# Mutating a minibinder against a UPF0033 domain-containing protein

The target was a UPF0033 domain-containing protein from Acetoanaerobium.

Target sequence: MIEIDCLGDMCPIPMLRLKAALSKMSSGQSLKLISDHSCVVQNVTDYLKKTKNTIVVDEVMNGIWEIYVTKA

Starting binder: GNEDEEFLEEIEDERLKRLFLQALEEMAEEGMSEEDIALFKEAMKEDKYKRALKNFEELYRELSDELDEEFGKELVKMFIKSVLEEAKKELAQ

Modelled complex:
């Protein structure tokens, strides 16, 4: 599983890193994105709603999110 | 000029520089206050925001073939809003 460490990164940097990673992935592959900025969750969710990729968001600690994305 | 455009000197890509100018103009027309614009420009003097801008520019250039002008401008608006939110949190402390 590809892991993208976006701690400290403000929007839209994490979404752009996600987009770059997705373009290089095959169908069925997954990635995990880690962020400490709440805007990232909404930014990534809004971006992915325009695609067939799936998303699962888990707030693992107060203010820390893990975002799991599987390429369709 | 004066402090209004100092952050633009950190941007090497001319298309991205143009998008920043367009985004600020549009955000002002949409109701962004002169105080918020000034706060953004002042915040961009800090090293952490300069580094964030460099990271943003690198990703923009990597993805430029996939980004049309309108989407690029929306990304710039997100960056500006994010810097503003961070700067306002620092002031509230």
């Amino acid at each position: 599983m590809i892991e993208i460490d976006c701690l400290g990164d403000m929007c839209p940097i994490p979404m752009l890193r996600l987009k770059a990673a997705l373009s290089k992935m095959s169908s069925g592959q997954s990635l995990k994105l880690i962020s400490d900025h709440s805007c990232v969750v909404q930014n990534v969710t809004d971006y992915l709603k325009k695609t067939k990729n799936t998303i699962v968001v888990d707030e693992v600690m107060n203010g820390i999110w893990e975002i799991y994305v599987t390429k369709a | 000029g004066n402090e209004d455009e100092e952050f633009l000197e950190e941007i090497e890509d001319e298309r991205l520089k143009r998008l920043f100018l367009q985004a600020l103009e549009e955000m002002a027309e949409e109701g962004m206050s002169e105080e918020d614009i000034a706060l953004f420009k002042e915040a961009m003097k800090e090293d952490k925001y300069k580094r964030a801008l460099k990271n943003f520019e690198e990703l923009y250039r990597e993805l430029s073939d996939e980004l049309d002008e309108e989407f690029g401008k929306e990304l710039v608006k997100m960056f500006i809003k994010s810097v503003l939110e961070e700067a306002k949190k620092e002031l509230a402390q």

All structures and binding outcomes described here were predicted by computation, and none was measured.

## Trial 1: L75V

L75, on helix 5 of the binder, lay against the target's P12 and L16. With valine there, predicted affinity was far lower, and the starting design remained the incumbent. V75 met target M15 and L16 but left P12, while binder Y49, E66 and E86 lost their original interactions. The shorter, β-branched side chain probably changed how the helices sat on the target.

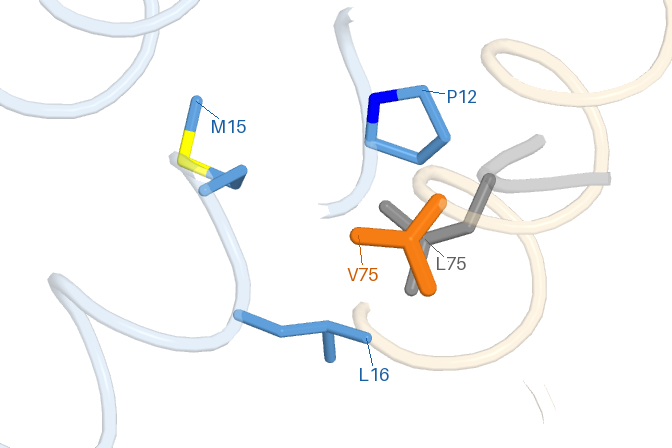
L75V beside P12, M15 and L16, with the old side chain gray, the new one orange and target residues blue. The close-ups each come from a single predicted structure, whose polar contacts are dashed; the text counts only contacts that most of the models share.

## Trial 2: V83I and E86R

Binder V83 grazed target M10, and E86 hydrogen-bonded to target H37. The calculation strongly disfavored the double mutation. No reliable bound arrangement emerged, so the effects of added bulk and reversed charge could not be told apart.

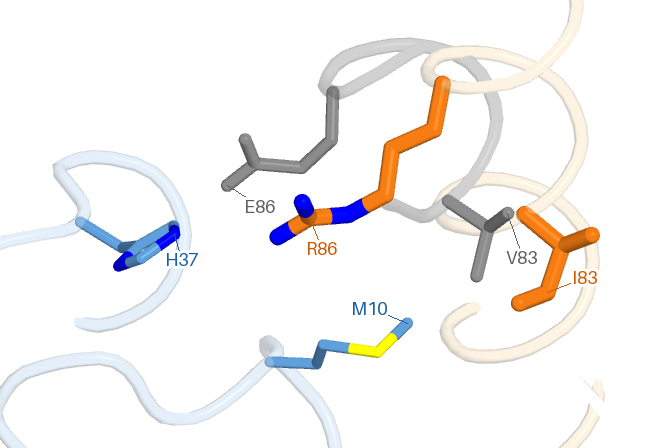
V83I and E86R with target M10 and H37.

## Trial 3: L67F

The binder's loop residue L67 only brushed target K19. Predicted affinity fell sharply with phenylalanine. The ring lay against target L16 and K19, but binder E66 lost its salt bridge to K19, and S82 its hydrogen bond to the backbone of target C11. Accommodating the ring apparently cost more than it returned.

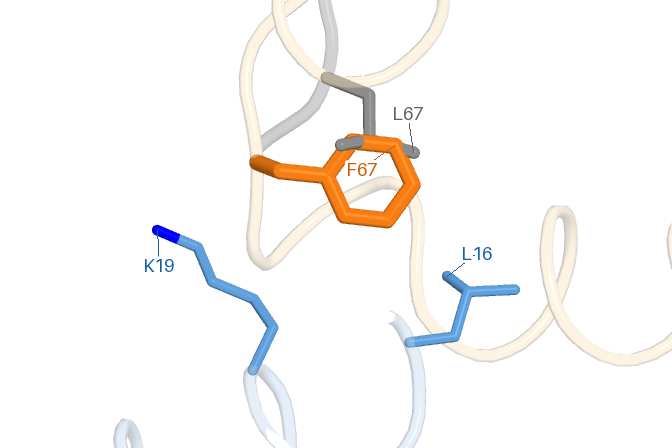
L67F with target L16 and K19.

## Trial 4: E66Q and L75Q

Glutamine replaced both binder E66, which paired with target K19, and L75, which rested on target P12 and L16. Predicted affinity was higher, and this design became the incumbent. Q66 barely reached target K19 and S23, Q75 stayed on P12, and binder M78 gained contact with target C11 and N43. Helix 5 may have settled more closely, although neither mutation was tested alone.

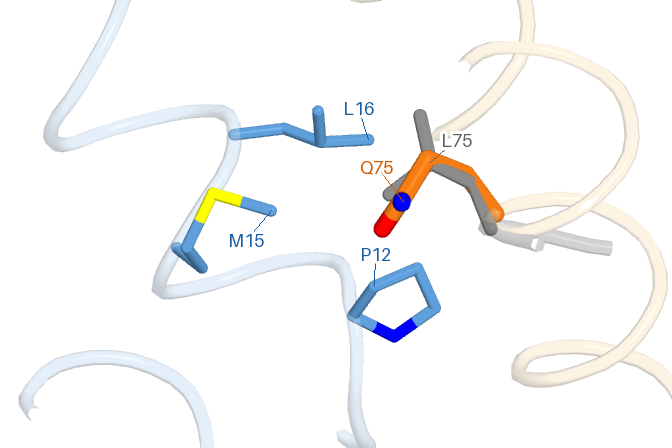
L75Q with target P12, M15 and L16.

## Trial 5: F56K and M78W

F56, on binder helix 4, covered target P12 and L16, while M78 touched target C11, P12 and N43. The pair of mutations was heavily disfavored. K56 reached target P12 and I13 but not L16, and W78 met target C11, Q42 and N43. Placing a charge on a nonpolar patch was a plausible cause, though not an isolated one.

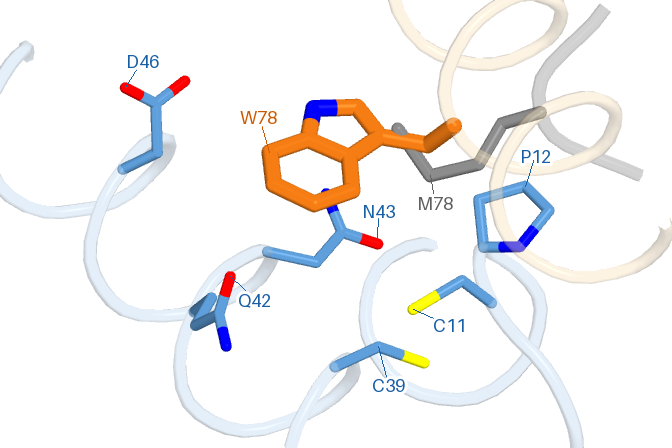
M78W with target C11, P12, C39, Q42, N43 and D46.

## Trial 6: F56D, L63I, F71Y and Q75F

In the incumbent, F56 and Q75 shared target P12, L63 spanned target L16, K19 and A20, and F71 skimmed target M15. The four mutations gave much lower predicted affinity. The binder could not be placed with confidence, so a penalty for burying aspartate remained a conjecture.

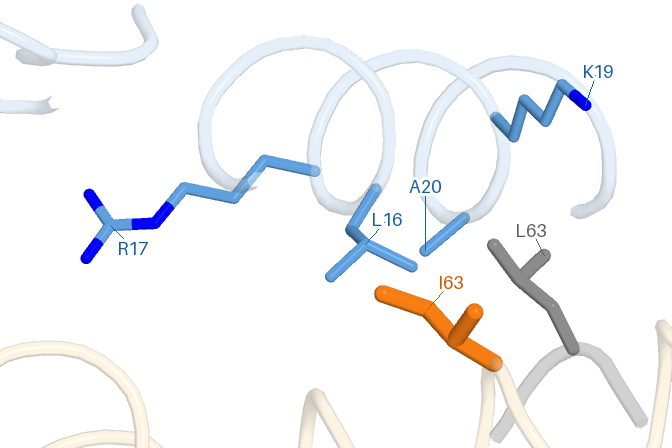
L63I with target L16, R17, K19 and A20.

## Trial 7: Q75M

Binder Q75, which leaned on target P12, became methionine. The calculation disfavored this by a wide margin. M75 touched target P12, M15 and L16, yet binder E62, L63 and S82 let go of target K24, K19 and M10, respectively. Broader nonpolar contact at this position seemed to come at the expense of the fit elsewhere.

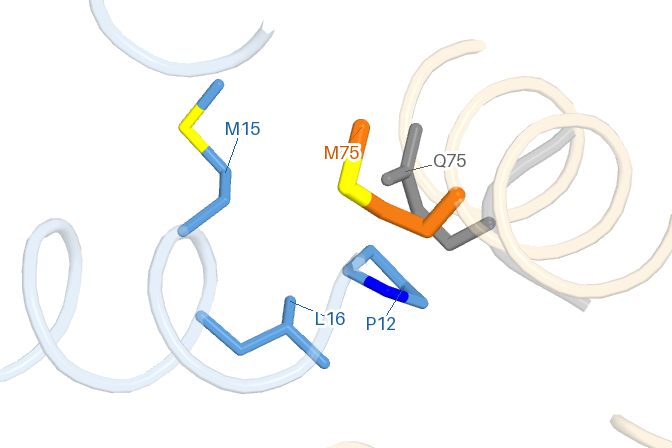
Q75M with target P12, M15 and L16.

## Trial 8: F71M, Q75M, F79V and E86R

Along binder helix 5, F71 grazed target M15, Q75 met P12, F79 lightly touched the target's M10 to P12 loop, and E86 bonded to target H37. Predicted affinity was far lower after mutation. There was no dependable complex to interpret, but the set included Q75M, already costly alone.

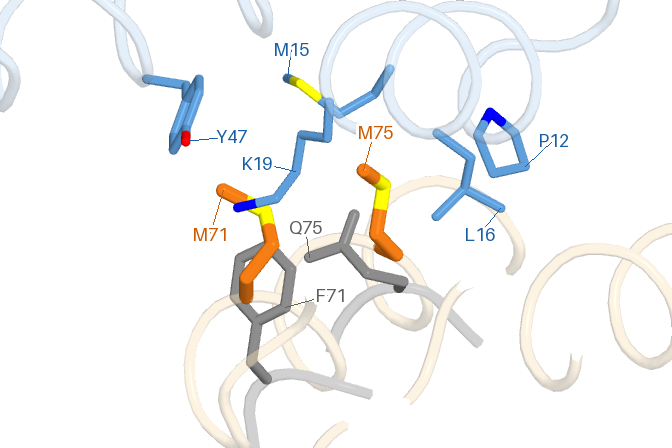
Q75M and F71M with target P12, M15, L16, K19 and Y47.

## Trial 9: A52G, L59F, E62S and E86D

Binder A52 brushed target M10 and I13, and L59 lay across target I13, L16 and R17. Binder E62 and E86 made polar links to target K24 and H37. This combination was strongly disfavored. F59 kept the leucine's partners, but G52 and S62 made no lasting contact, and D86 lost the hydrogen bond. The shorter side chains probably lacked reach, and glycine may also have loosened helix 4.

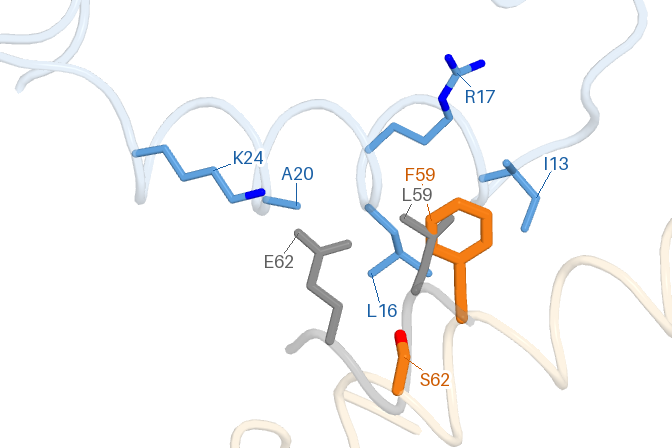
L59F and E62S with target I13, L16, R17, A20 and K24.

## Trial 10: L63I, Q66Y, Q75H and E86I

Binder L63 and, more faintly, Q66 touched the target helix around K19, while Q75 and E86 engaged target P12 and H37. Replacing all four lowered predicted affinity greatly. The modelled arrangement was too uncertain for contacts to explain the loss.

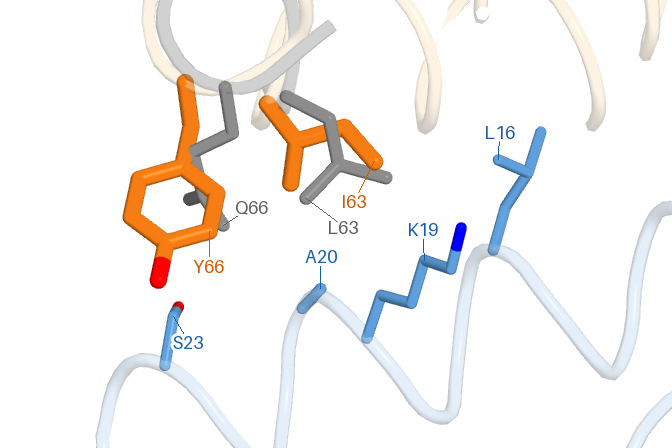
L63I and Q66Y with target L16, K19, A20 and S23.

## Trial 11: E86N

Asparagine replaced binder E86, the hydrogen-bond partner of target H37. Predicted affinity was essentially unchanged, and the incumbent kept E86. N86 only skimmed target M10 and H37, while binder Q75 gained contact with target M15. The hydrogen bond therefore appeared dispensable.

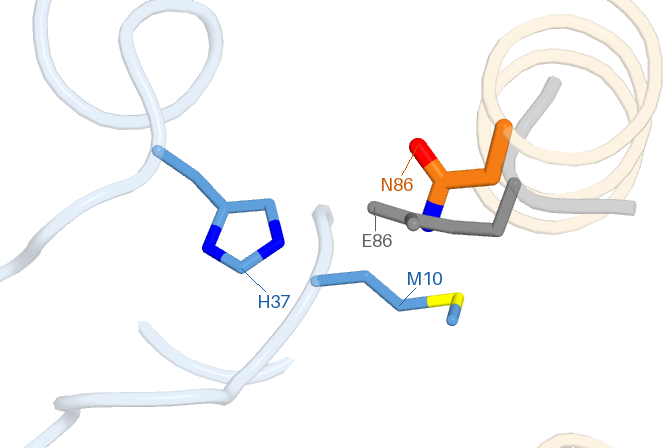
E86N with target M10 and H37.

## Trial 12: Y49V, E62V, L63S and Q66W

On binder helix 4, Y49 rested on target M10, E62 paired with K24, L63 covered L16, K19 and A20, and Q66 grazed K19 and S23. The calculation disfavored the set. V49 scarcely reached M10, and V62 and S63 had no stable partners. W66 found target L16, and binder D65 formed a salt bridge with K19, but these gains apparently did not cover the losses.

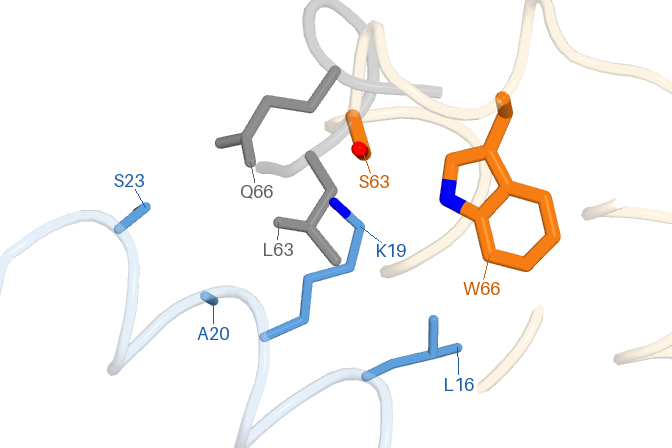
L63S and Q66W with target L16, K19, A20 and S23.

## Trial 13: A52Q

Binder A52 made only glancing contact with target M10 and I13. Glutamine raised predicted affinity and was carried into the new incumbent. Q52 nestled against both residues and hydrogen-bonded to the backbone of target G8, while binder F56 gained contact with I13. The longer side chain probably bridged a gap, bringing its amide to exposed loop backbone.

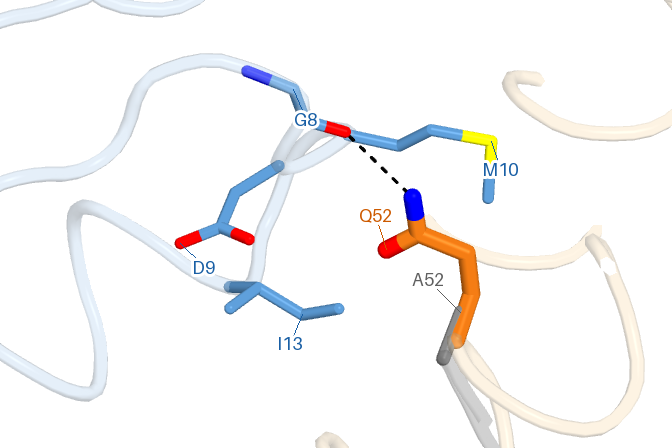
A52Q with target G8, D9, M10 and I13.

## Trial 14: M32K

M32 sat in a binder loop, without persistent contact with the target. Lysine left predicted affinity about level and was not retained. K32 made no lasting contact either, which likely explained the indifference.

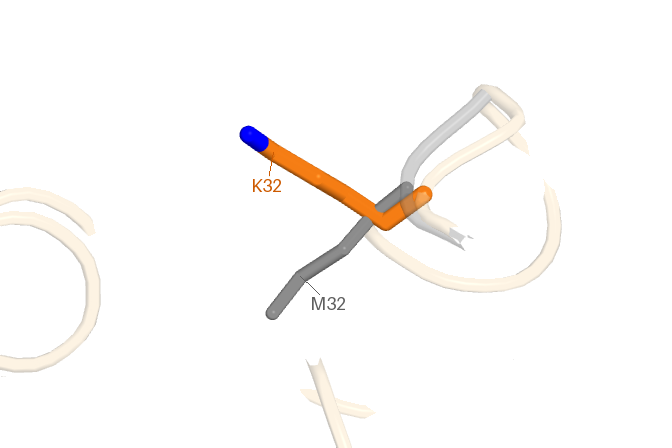
M32K, with no target residue near enough to draw.

## Trial 15: Q52D, E74D, F79Y and S82A

Binder Q52 and S82 bonded to the target backbone at G8 and C11, F79 lay on target M10 and P12, and E74 had no regular partner. Predicted affinity dropped steeply with these mutations. Both backbone hydrogen bonds vanished, Y79 kept only P12, and D74 stayed unengaged. Aspartate and alanine side chains cannot ordinarily donate hydrogen bonds, so a weaker hold on the loop was a likely contributor.

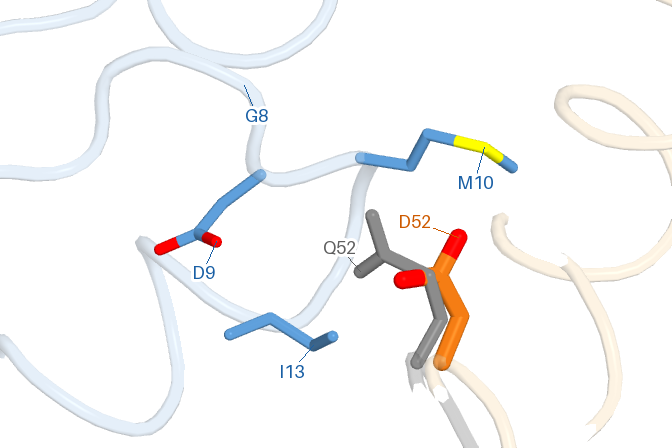
Q52D with target G8, D9, M10 and I13.

## Trial 16: L63S, Q66E, F71M and M78W

Binder L63 covered target L16, K19 and A20, and Q66 grazed target S23. On helix 5, F71 met target M15, and M78 touched target C11, P12 and N43. The calculation favored the four mutations together, and they entered the incumbent.

S63 kept only faint contact, but E66 regained its salt bridge to K19, M71 reached target K50, and W78 lay against target C39, Q42 and N43. Binder Q75 also hydrogen-bonded to N43, while E62 lost target K24. Wider coverage of the target helix bearing N43 may have outweighed the losses. No single mutation could be credited, and L63S, F71M and M78W had each appeared in disfavored sets.

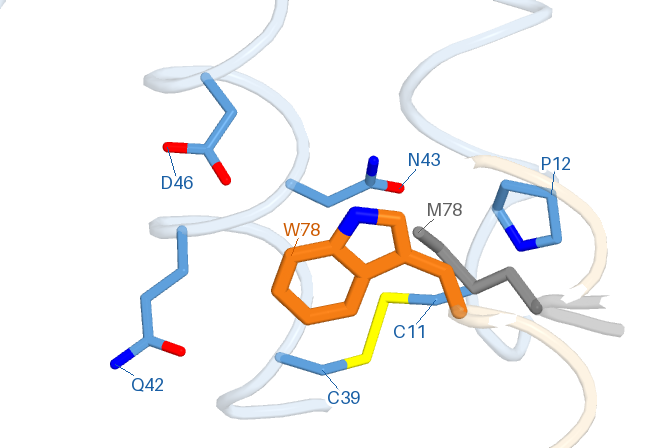
M78W among target C11, P12, C39, Q42, N43 and D46.

## The final design

The design from trial 16 was the best overall, with far higher predicted affinity than the start. It carried A52Q, L63S, F71M, L75Q and M78W, position 66 having returned to glutamate, and its interface was predicted with confidence.

Final binder: GNEDEEFLEEIEDERLKRLFLQALEEMAEEGMSEEDIALFKEAMKEDKYKRQLKNFEELYRESSDELDEEMGKEQVKWFIKSVLEEAKKELAQ

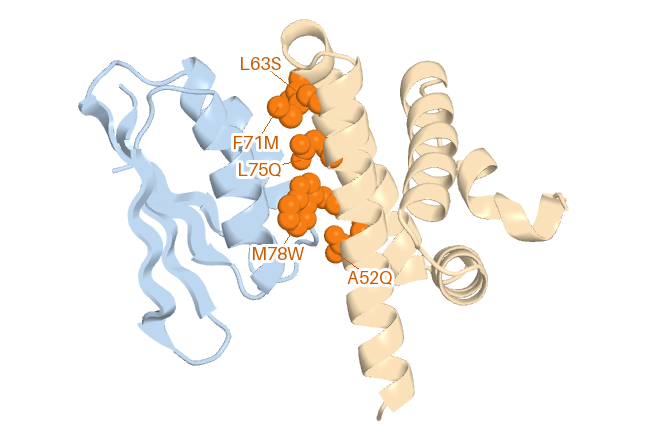
The whole final complex, with the target pale blue, the binder pale orange and side chains that differ from the start as orange spheres.

## What the target wants from a binder

The predictions favored nonpolar cover for the target's M10, P12, I13 and L16, supplied by binder Y49, F56, L59, F79 and V83. Beside that patch, they favored side chains able to hydrogen-bond to the target's loop backbone: glutamine at binder position 52 and serine at 82. A52Q was the only single mutation to raise predicted affinity.

At binder position 75, glutamine fared best, ultimately touching target P12 and M15 while bonding to N43. Tryptophan at 78, methionine at 71 and serine at 63 were favored only as a group with glutamate at 66. In the final model, acidic binder residues E66 and E74 paired with target K19 and K50. Position 86 tolerated asparagine.

The clearest things to avoid, according to the calculation, were valine or methionine at binder position 75 and phenylalanine at 67, each of which gained local contacts while losing others. Charged residues at 56, arginine at 86 and removal of the backbone hydrogen bonds were also disfavored, though only ever tested alongside other mutations.